# Editing a minibinder against a Pseudomonadota large exoprotein

The target comes from the large exoproteins involved in heme utilization or adhesion in Pseudomonadota.

Target sequence: MNLRSRYEQAVRELRARAQAMQREGLAAEAIARSLHAERIRLASHFKELTPEPYRSRIYERTLQVYGNEFGPSIEFLRASGKSWEAIIDSATRPGLPPPFD

Starting binder: QDKPLVDPFGMDEDVSKTFAELSPEQKKIVRKANKKQRKEIRKILKASGIPISEAAKKAAKAA

A model of the two together, with the target as the first chain:
Amino acid sequence: MNLRSRYEQAVRELRARAQAMQREGLAAEAIARSLHAERIRLASHFKELTPEPYRSRIYERTLQVYGNEFGPSIEFLRASGKSWEAIIDSATRPGLPPPFD
Amino acid sequence: QDKPLVDPFGMDEDVSKTFAELSPEQKKIVRKANKKQRKEIRKILKASGIPISEAAKKAAKAA
């Protein structure tokens, strides 16, 4: 299994965990904070394993959009209007590559 | 055929604002959170035996 597939599988497991936590009745904020922290850890691991020039491009874009090279903070996501439920959803989906010229 | 993922966190392109577009008060809050998150992630990567790349160091310097 290649690096990308391993990353996507780990993110799918976060989605399954989110669904289990929701069925257990945990508060949306608690779920969001837990899954977001884990997703940032996974994304950071993946970024460090990504070869150049893509690693530099990922860090540069992430810094530009979020002000943080490792990805958004919870505070950024809330400031941009995201609900706790939206944060859960985005933390538990693999990203789409943006187009590059 | 094989465009790599640029942002593995999955930037949903519907983020309503970039960091630069936040109010000055919001930027202050987010900068503080970013410093804490940066320290935590660097600690986790170091504990996992993953060296911080020059790309990450360059980005931190630009922030």

All structures and binding outcomes here were predicted by computation, and none was measured.

## Round 1: P4K+D12G+I41V

In the starting binder, the first baseline, D12 formed a salt bridge with target K82, I41 packed against target I40, R41 and F70, and P4 had no stable partner. The edits were predicted to be neutral and were dropped. The bridge disappeared and V41 reached only F70, suggesting that the lost contacts were dispensable.

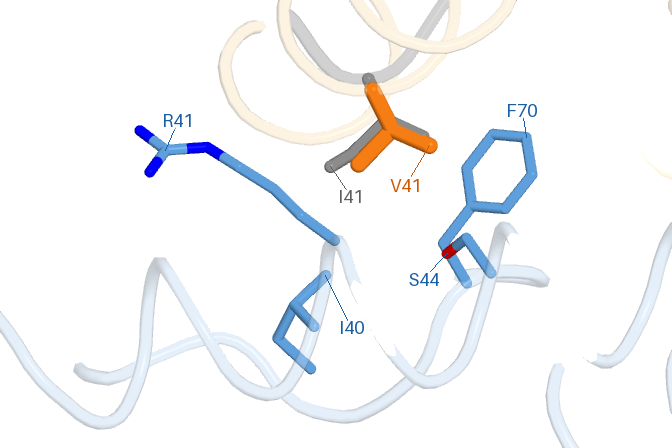
I41V, with the old side chain gray, the new one orange, and target I40, R41 and F70 blue. Here and below, any dashes link polar atoms that lie close in one sampled model; the discussion ignores those that don't recur across predictions.

## Round 2: M11E+K17S+V30I

Binder M11 lacked a steady contact, K17 grazed target F76 and S80, and V30 rested on target E75 and F76. Predicted affinity was about the same, so the baseline stood. E11 hydrogen-bonded to target H36 and S90, a gain perhaps offset by losing the bridge from binder R42 to target E69.

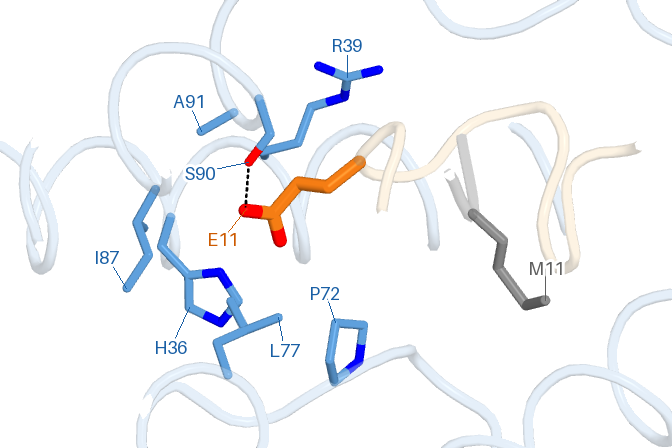
M11E with target H36, R39, S90 and A91, the old binder overlaid on the new pose.

## Round 3: D7N+F9L+E13D+A59V

Binder F9 touched target A43 and A59 touched target E69, while D7 and E13 made little or no contact. This set was predicted to be harmless but was not kept. N7 bonded to the target L96 backbone, D13 paired with target R93 and V59 packed more broadly. L9 lost its footing, possibly cancelling those gains.

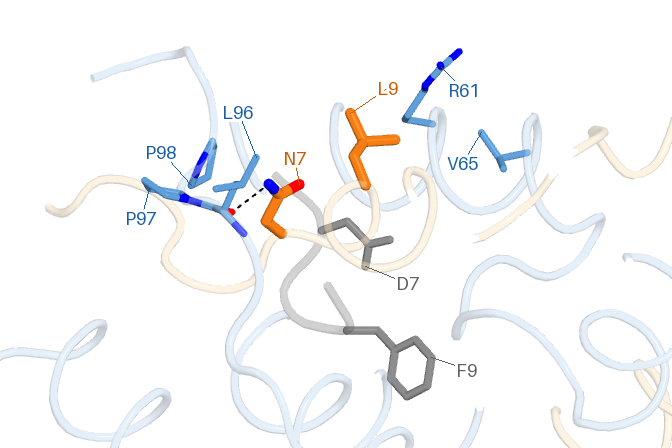
F9L+D7N with target L96, P97 and P98, the old binder overlaid on the new pose.

## Round 4: N34Y+I41F+A56K

Binder N34 hydrogen-bonded to target N68 and the G67 backbone, I41 lay against target I40, R41 and F70, and A56 met target Y59. Enlarging all three was predicted to be deleterious, and the baseline held. Y34 bonded to the target Y66 backbone and K56 paired with target E48, but binder Q37, R38 and R42 lost contacts. Added bulk may have displaced their helix.

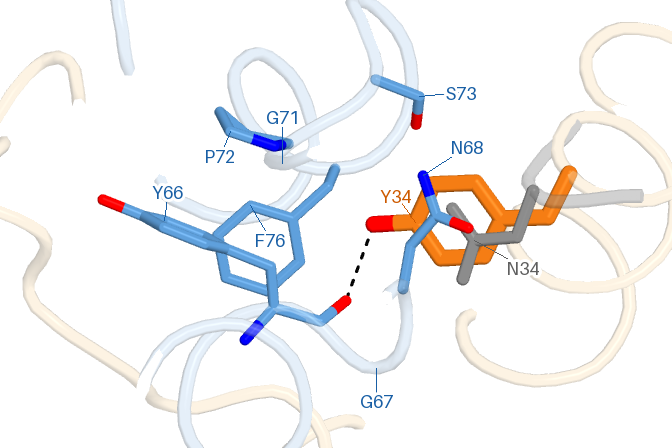
N34Y with target Y66, G67, N68 and S73.

## Round 5: P4A+K17V+I41V

Of these binder residues, only I41 was well packed, on target I40, R41 and F70. The predicted effect was neutral, and nothing was carried forward. V41 again kept just F70, supporting the idea that a smaller side chain sufficed.

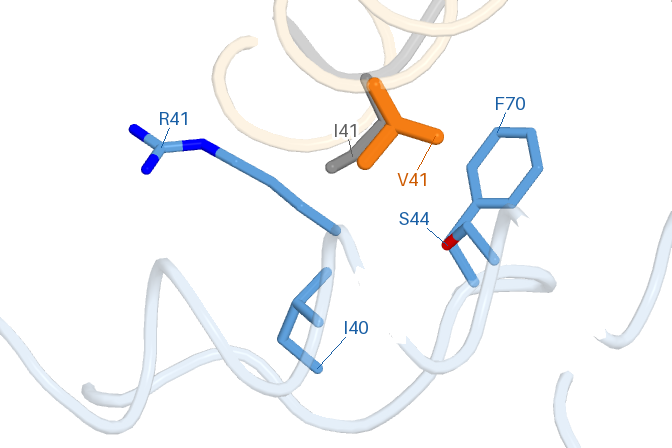
I41V with target I40, R41, S44 and F70.

## Round 6: M11L+D14F+R42W

Binder R42 bridged to target E69 and lay on F70, D14 brushed target K82, and M11 was unengaged. Predicted affinity hardly moved, leaving the baseline in place. L11 reached target P72 and S90, while W42 kept F70 without the bridge, perhaps an even trade.

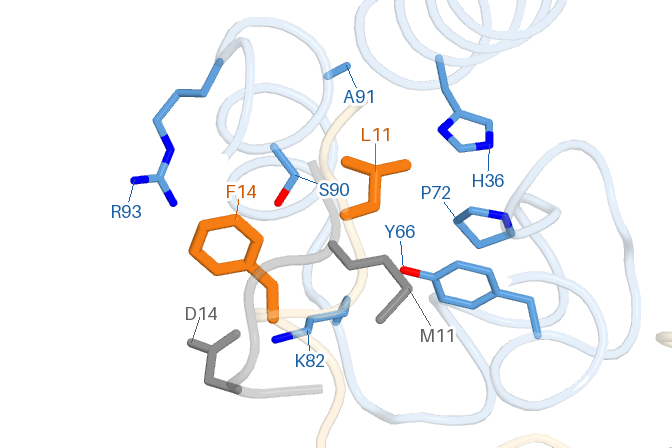
M11L+D14F with target P72, K82 and S90.

## Round 7: V6T+F9W+D12P+I41V

In the binder's long loop, V6 made only glancing contacts, F9 touched target A43 and D12 paired with target K82. Helical I41 sat on target I40, R41 and F70. The edits were predicted to be beneficial and became the baseline.

W9 nestled among target L3, R4, Y7, A43, F46 and K47 and hydrogen-bonded to T50, while P12 lay against target S90, R93 and P94. Tryptophan offers a broad ring and a hydrogen-bond donor, and proline may have stiffened the loop. Both plausibly helped, though neither was tested alone.

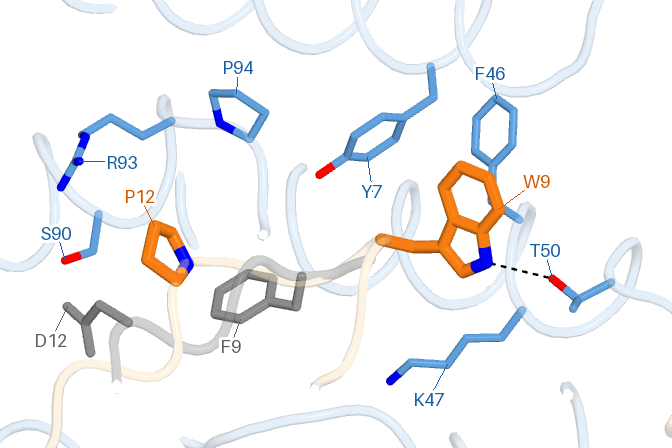
F9W+D12P with target Y7, F46, T50 and P94, the old binder overlaid on the new pose.

## Round 8: D14S+Q37R+S53Q

Binder D14 now paired with target K82, Q37 touched target I40 and bonded to the G71 backbone, and S53 hydrogen-bonded to target E48. Predicted affinity was far lower, and the edits were discarded. No reliable pose emerged, so disruption of those polar contacts is only a possible explanation.

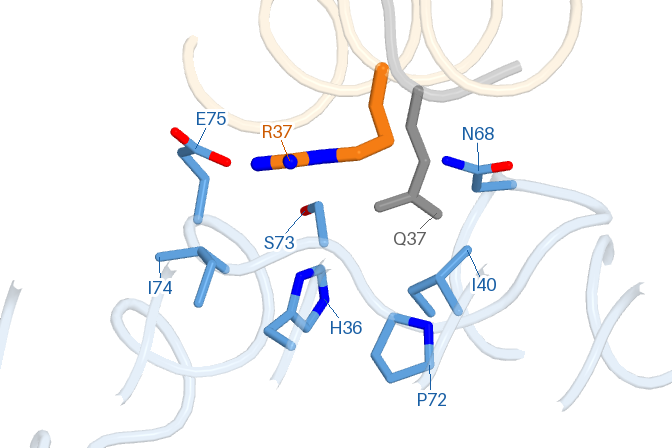
Q37R with target I40, N68, P72 and S73.

## Round 9: P4K+L5N+I44F

Binder P4 had no lasting contact, L5 lay on target R57 and P99, and I44 met target R41. Predicted to be helpful, these edits joined the baseline. N5 packed against target L96, which K4 grazed, and F44 stayed on R41, where an aromatic ring could favor the positive charge. Binder E13 also gained a bridge to target K82, so loop rearrangement may have contributed.

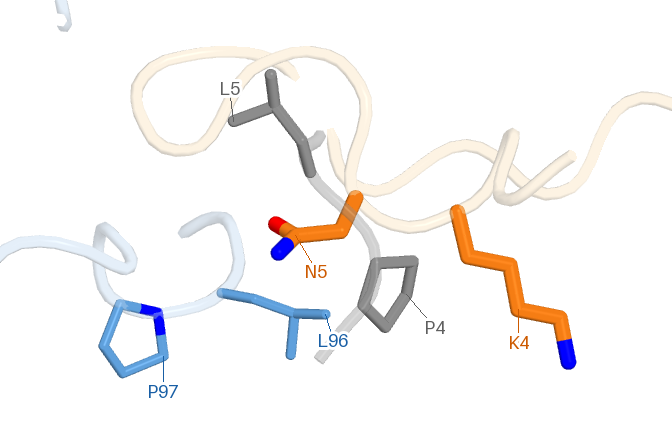
L5N+P4K with target L96 and P97, the old binder overlaid on the new pose.

## Round 10: E13P+F19I+L22M+Q26M

Binder E13 contacted target L77, K82 and S90, and F19 shared a backbone hydrogen bond with target V65. L22 and Q26 rested on target F76 and A79, respectively. The set was predicted to be neutral and was left behind. P13 shifted to target L96, but the others kept their partners, suggesting tolerant positions.

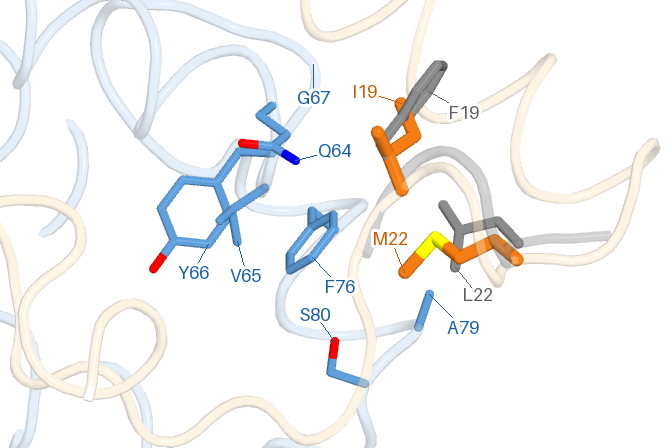
F19I+L22M with target V65, Y66, G67 and F76.

## Round 11: E13V+I29V+R42V

Binder E13 bridged to target K82 and contacted L77 and S90, I29 touched target E75, and R42 lay on target F70. Predicted affinity was higher with the valines, which entered the baseline. V13 packed against target Y66 and L77, V29 kept E75, and V42 only skimmed F70. A nonpolar residue may suit the Y66 and L77 patch, although no variant isolated it.

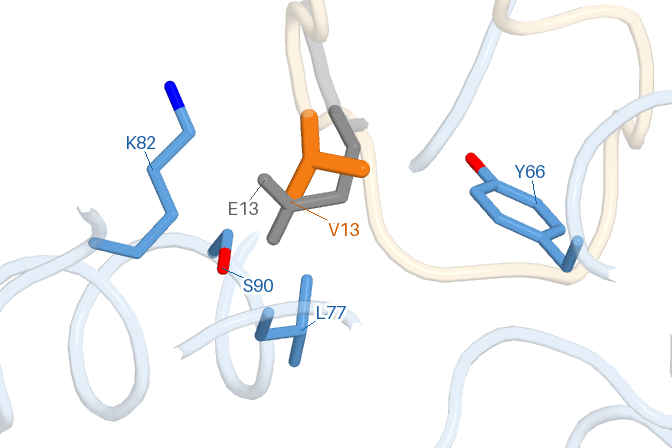
E13V with target Y66, L77, K82 and S90.

## Round 12: D2P+K17V+A62K

Binder D2 had no stable partner, while K17 and A62 brushed target F76 and L63, respectively. The changes were predicted to be harmless, and the baseline remained. The replacements were equally peripheral, which probably explains the result.

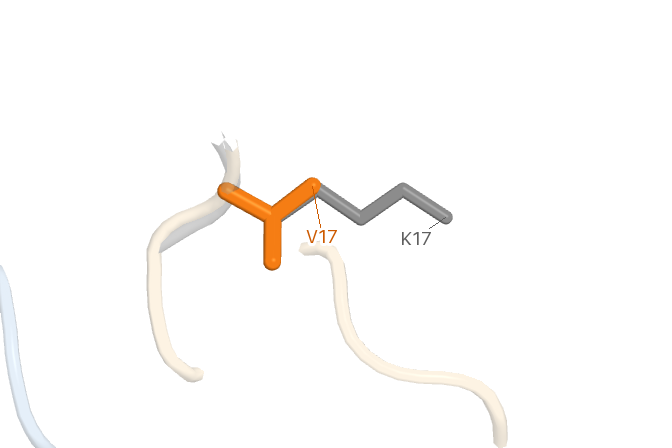
K17V, with no target residue near enough to draw.

## Round 13: D7S+A33M+R38Y

Binder D7 and R38 formed salt bridges with target K47 and E69, respectively, and A33 sat against target E75. The combination was predicted to be very harmful and was rejected. M33 and Y38 still packed against the target, but both bridges vanished. Packing apparently could not replace charge pairing.

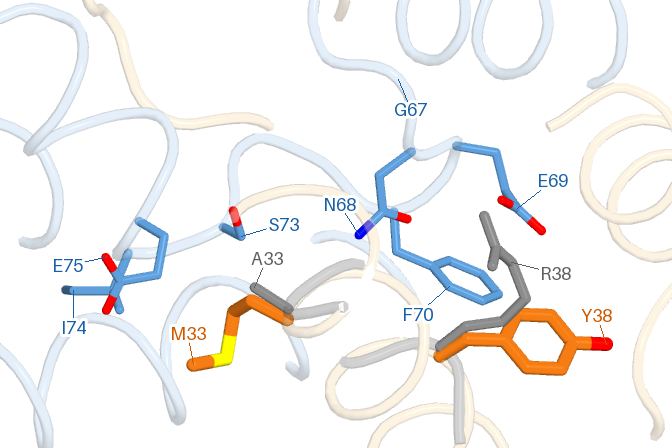
R38Y+A33M with target E69, F70, S73 and E75.

## Round 14: T6V+W9N+F19Y+Q37H

Binder W9 filled the pocket around target Y7 and F46, while T6, F19 and Q37 had target partners including R61, V65 and G71, respectively. Predicted affinity fell sharply, so the baseline stayed. Y19 and H37 preserved their hydrogen bonds, but N9 moved toward target T62, G71 and P72, and binder D7 lost its bridge. Emptying the pocket was the likeliest cause, though other edits accompanied it.

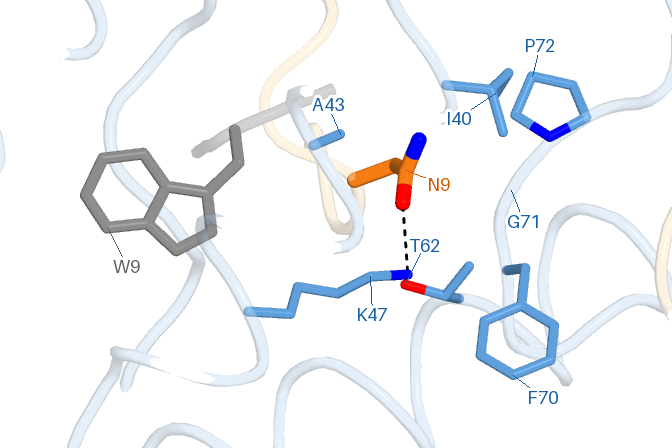
W9N with target K47, T62, G71 and P72, the old binder overlaid on the new pose.

## Round 15: P12S+L22R+A56N

Binder P12 lay against target S90 and R93 to G95, L22 against target F76, and A56 against target Y59. These edits were predicted to be strongly deleterious and were not retained. R22 and N56 added hydrogen bonds to target S80 and E48, but S12 barely reached its neighbors. Losing proline's packing and rigidity may have outweighed the new bonds.

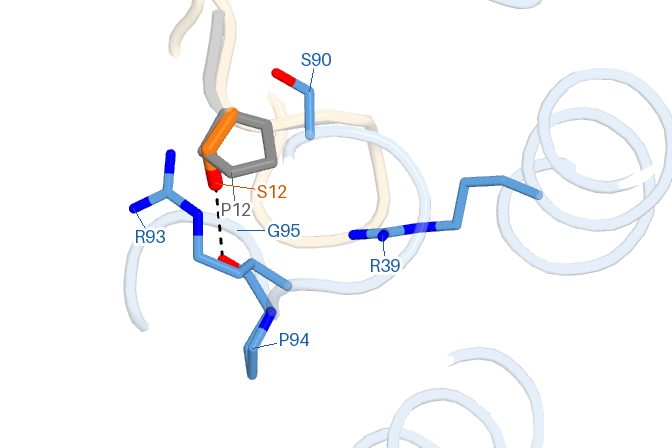
P12S with target S90, R93, P94 and G95.

## Round 16: K3R+R38V+P51F

Binder R38 paired with target E69 and packed against F70, whereas K3 and P51 made only faint contacts. Predicted affinity was lower, and the edits were dropped. V38 touched target N68 and F70 but could not form the bridge, again hinting that the charge mattered.

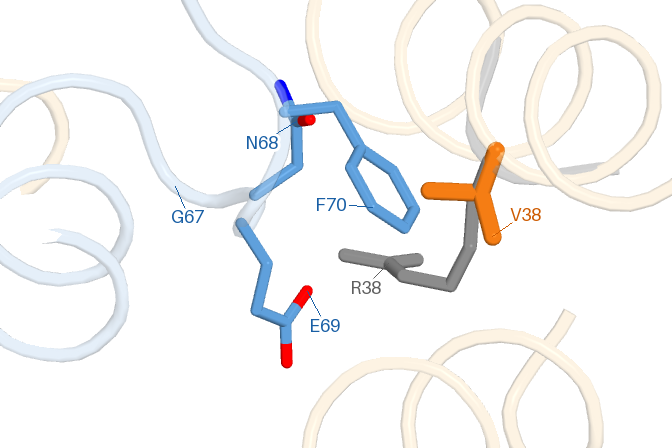
R38V with target N68, E69 and F70.

## The resulting design

The best design emerged in round 11 and carried P4K+L5N+V6T+F9W+D12P+E13V+I29V+I41V+R42V+I44F. Its predicted affinity was far higher than the starting binder's, and its interface was modelled with confidence.

Final binder: QDKKNTDPWGMPVDVSKTFAELSPEQKKVVRKANKKQRKEVVKFLKASGIPISEAAKKAAKAA

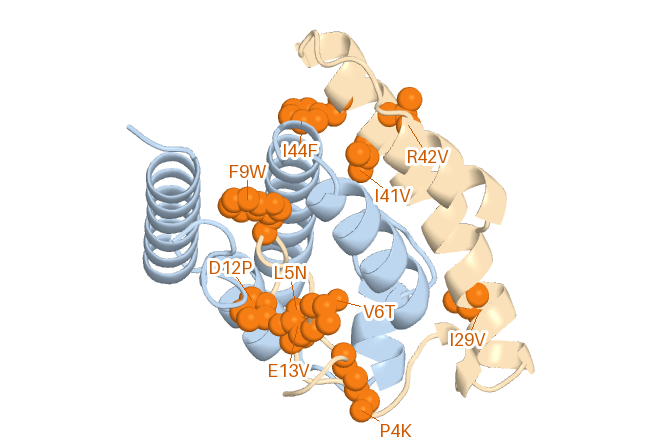
The final complex, with the target pale blue, the binder pale orange and the changed side chains as orange spheres.

## What this target wants from a binder

Because edits came in groups, individual roles remain inferences. In the binder's loop, the predictions favor tryptophan at 9 for the pocket around target Y7 and F46, proline at 12 against target P94, and a small nonpolar residue at 13 beside target Y66 and L77. They also favor an acid at binder position 7 facing target K47 and arginine at 38 facing target E69, along with the hydrogen bonds of binder N34, Q37 and S53.

Valine sufficed at binder positions 41 and 42, and phenylalanine suited 44. The predictions argue against small polar residues at 9 or 12, removing the charge at 38, or enlarging 34, 41 and 56 together.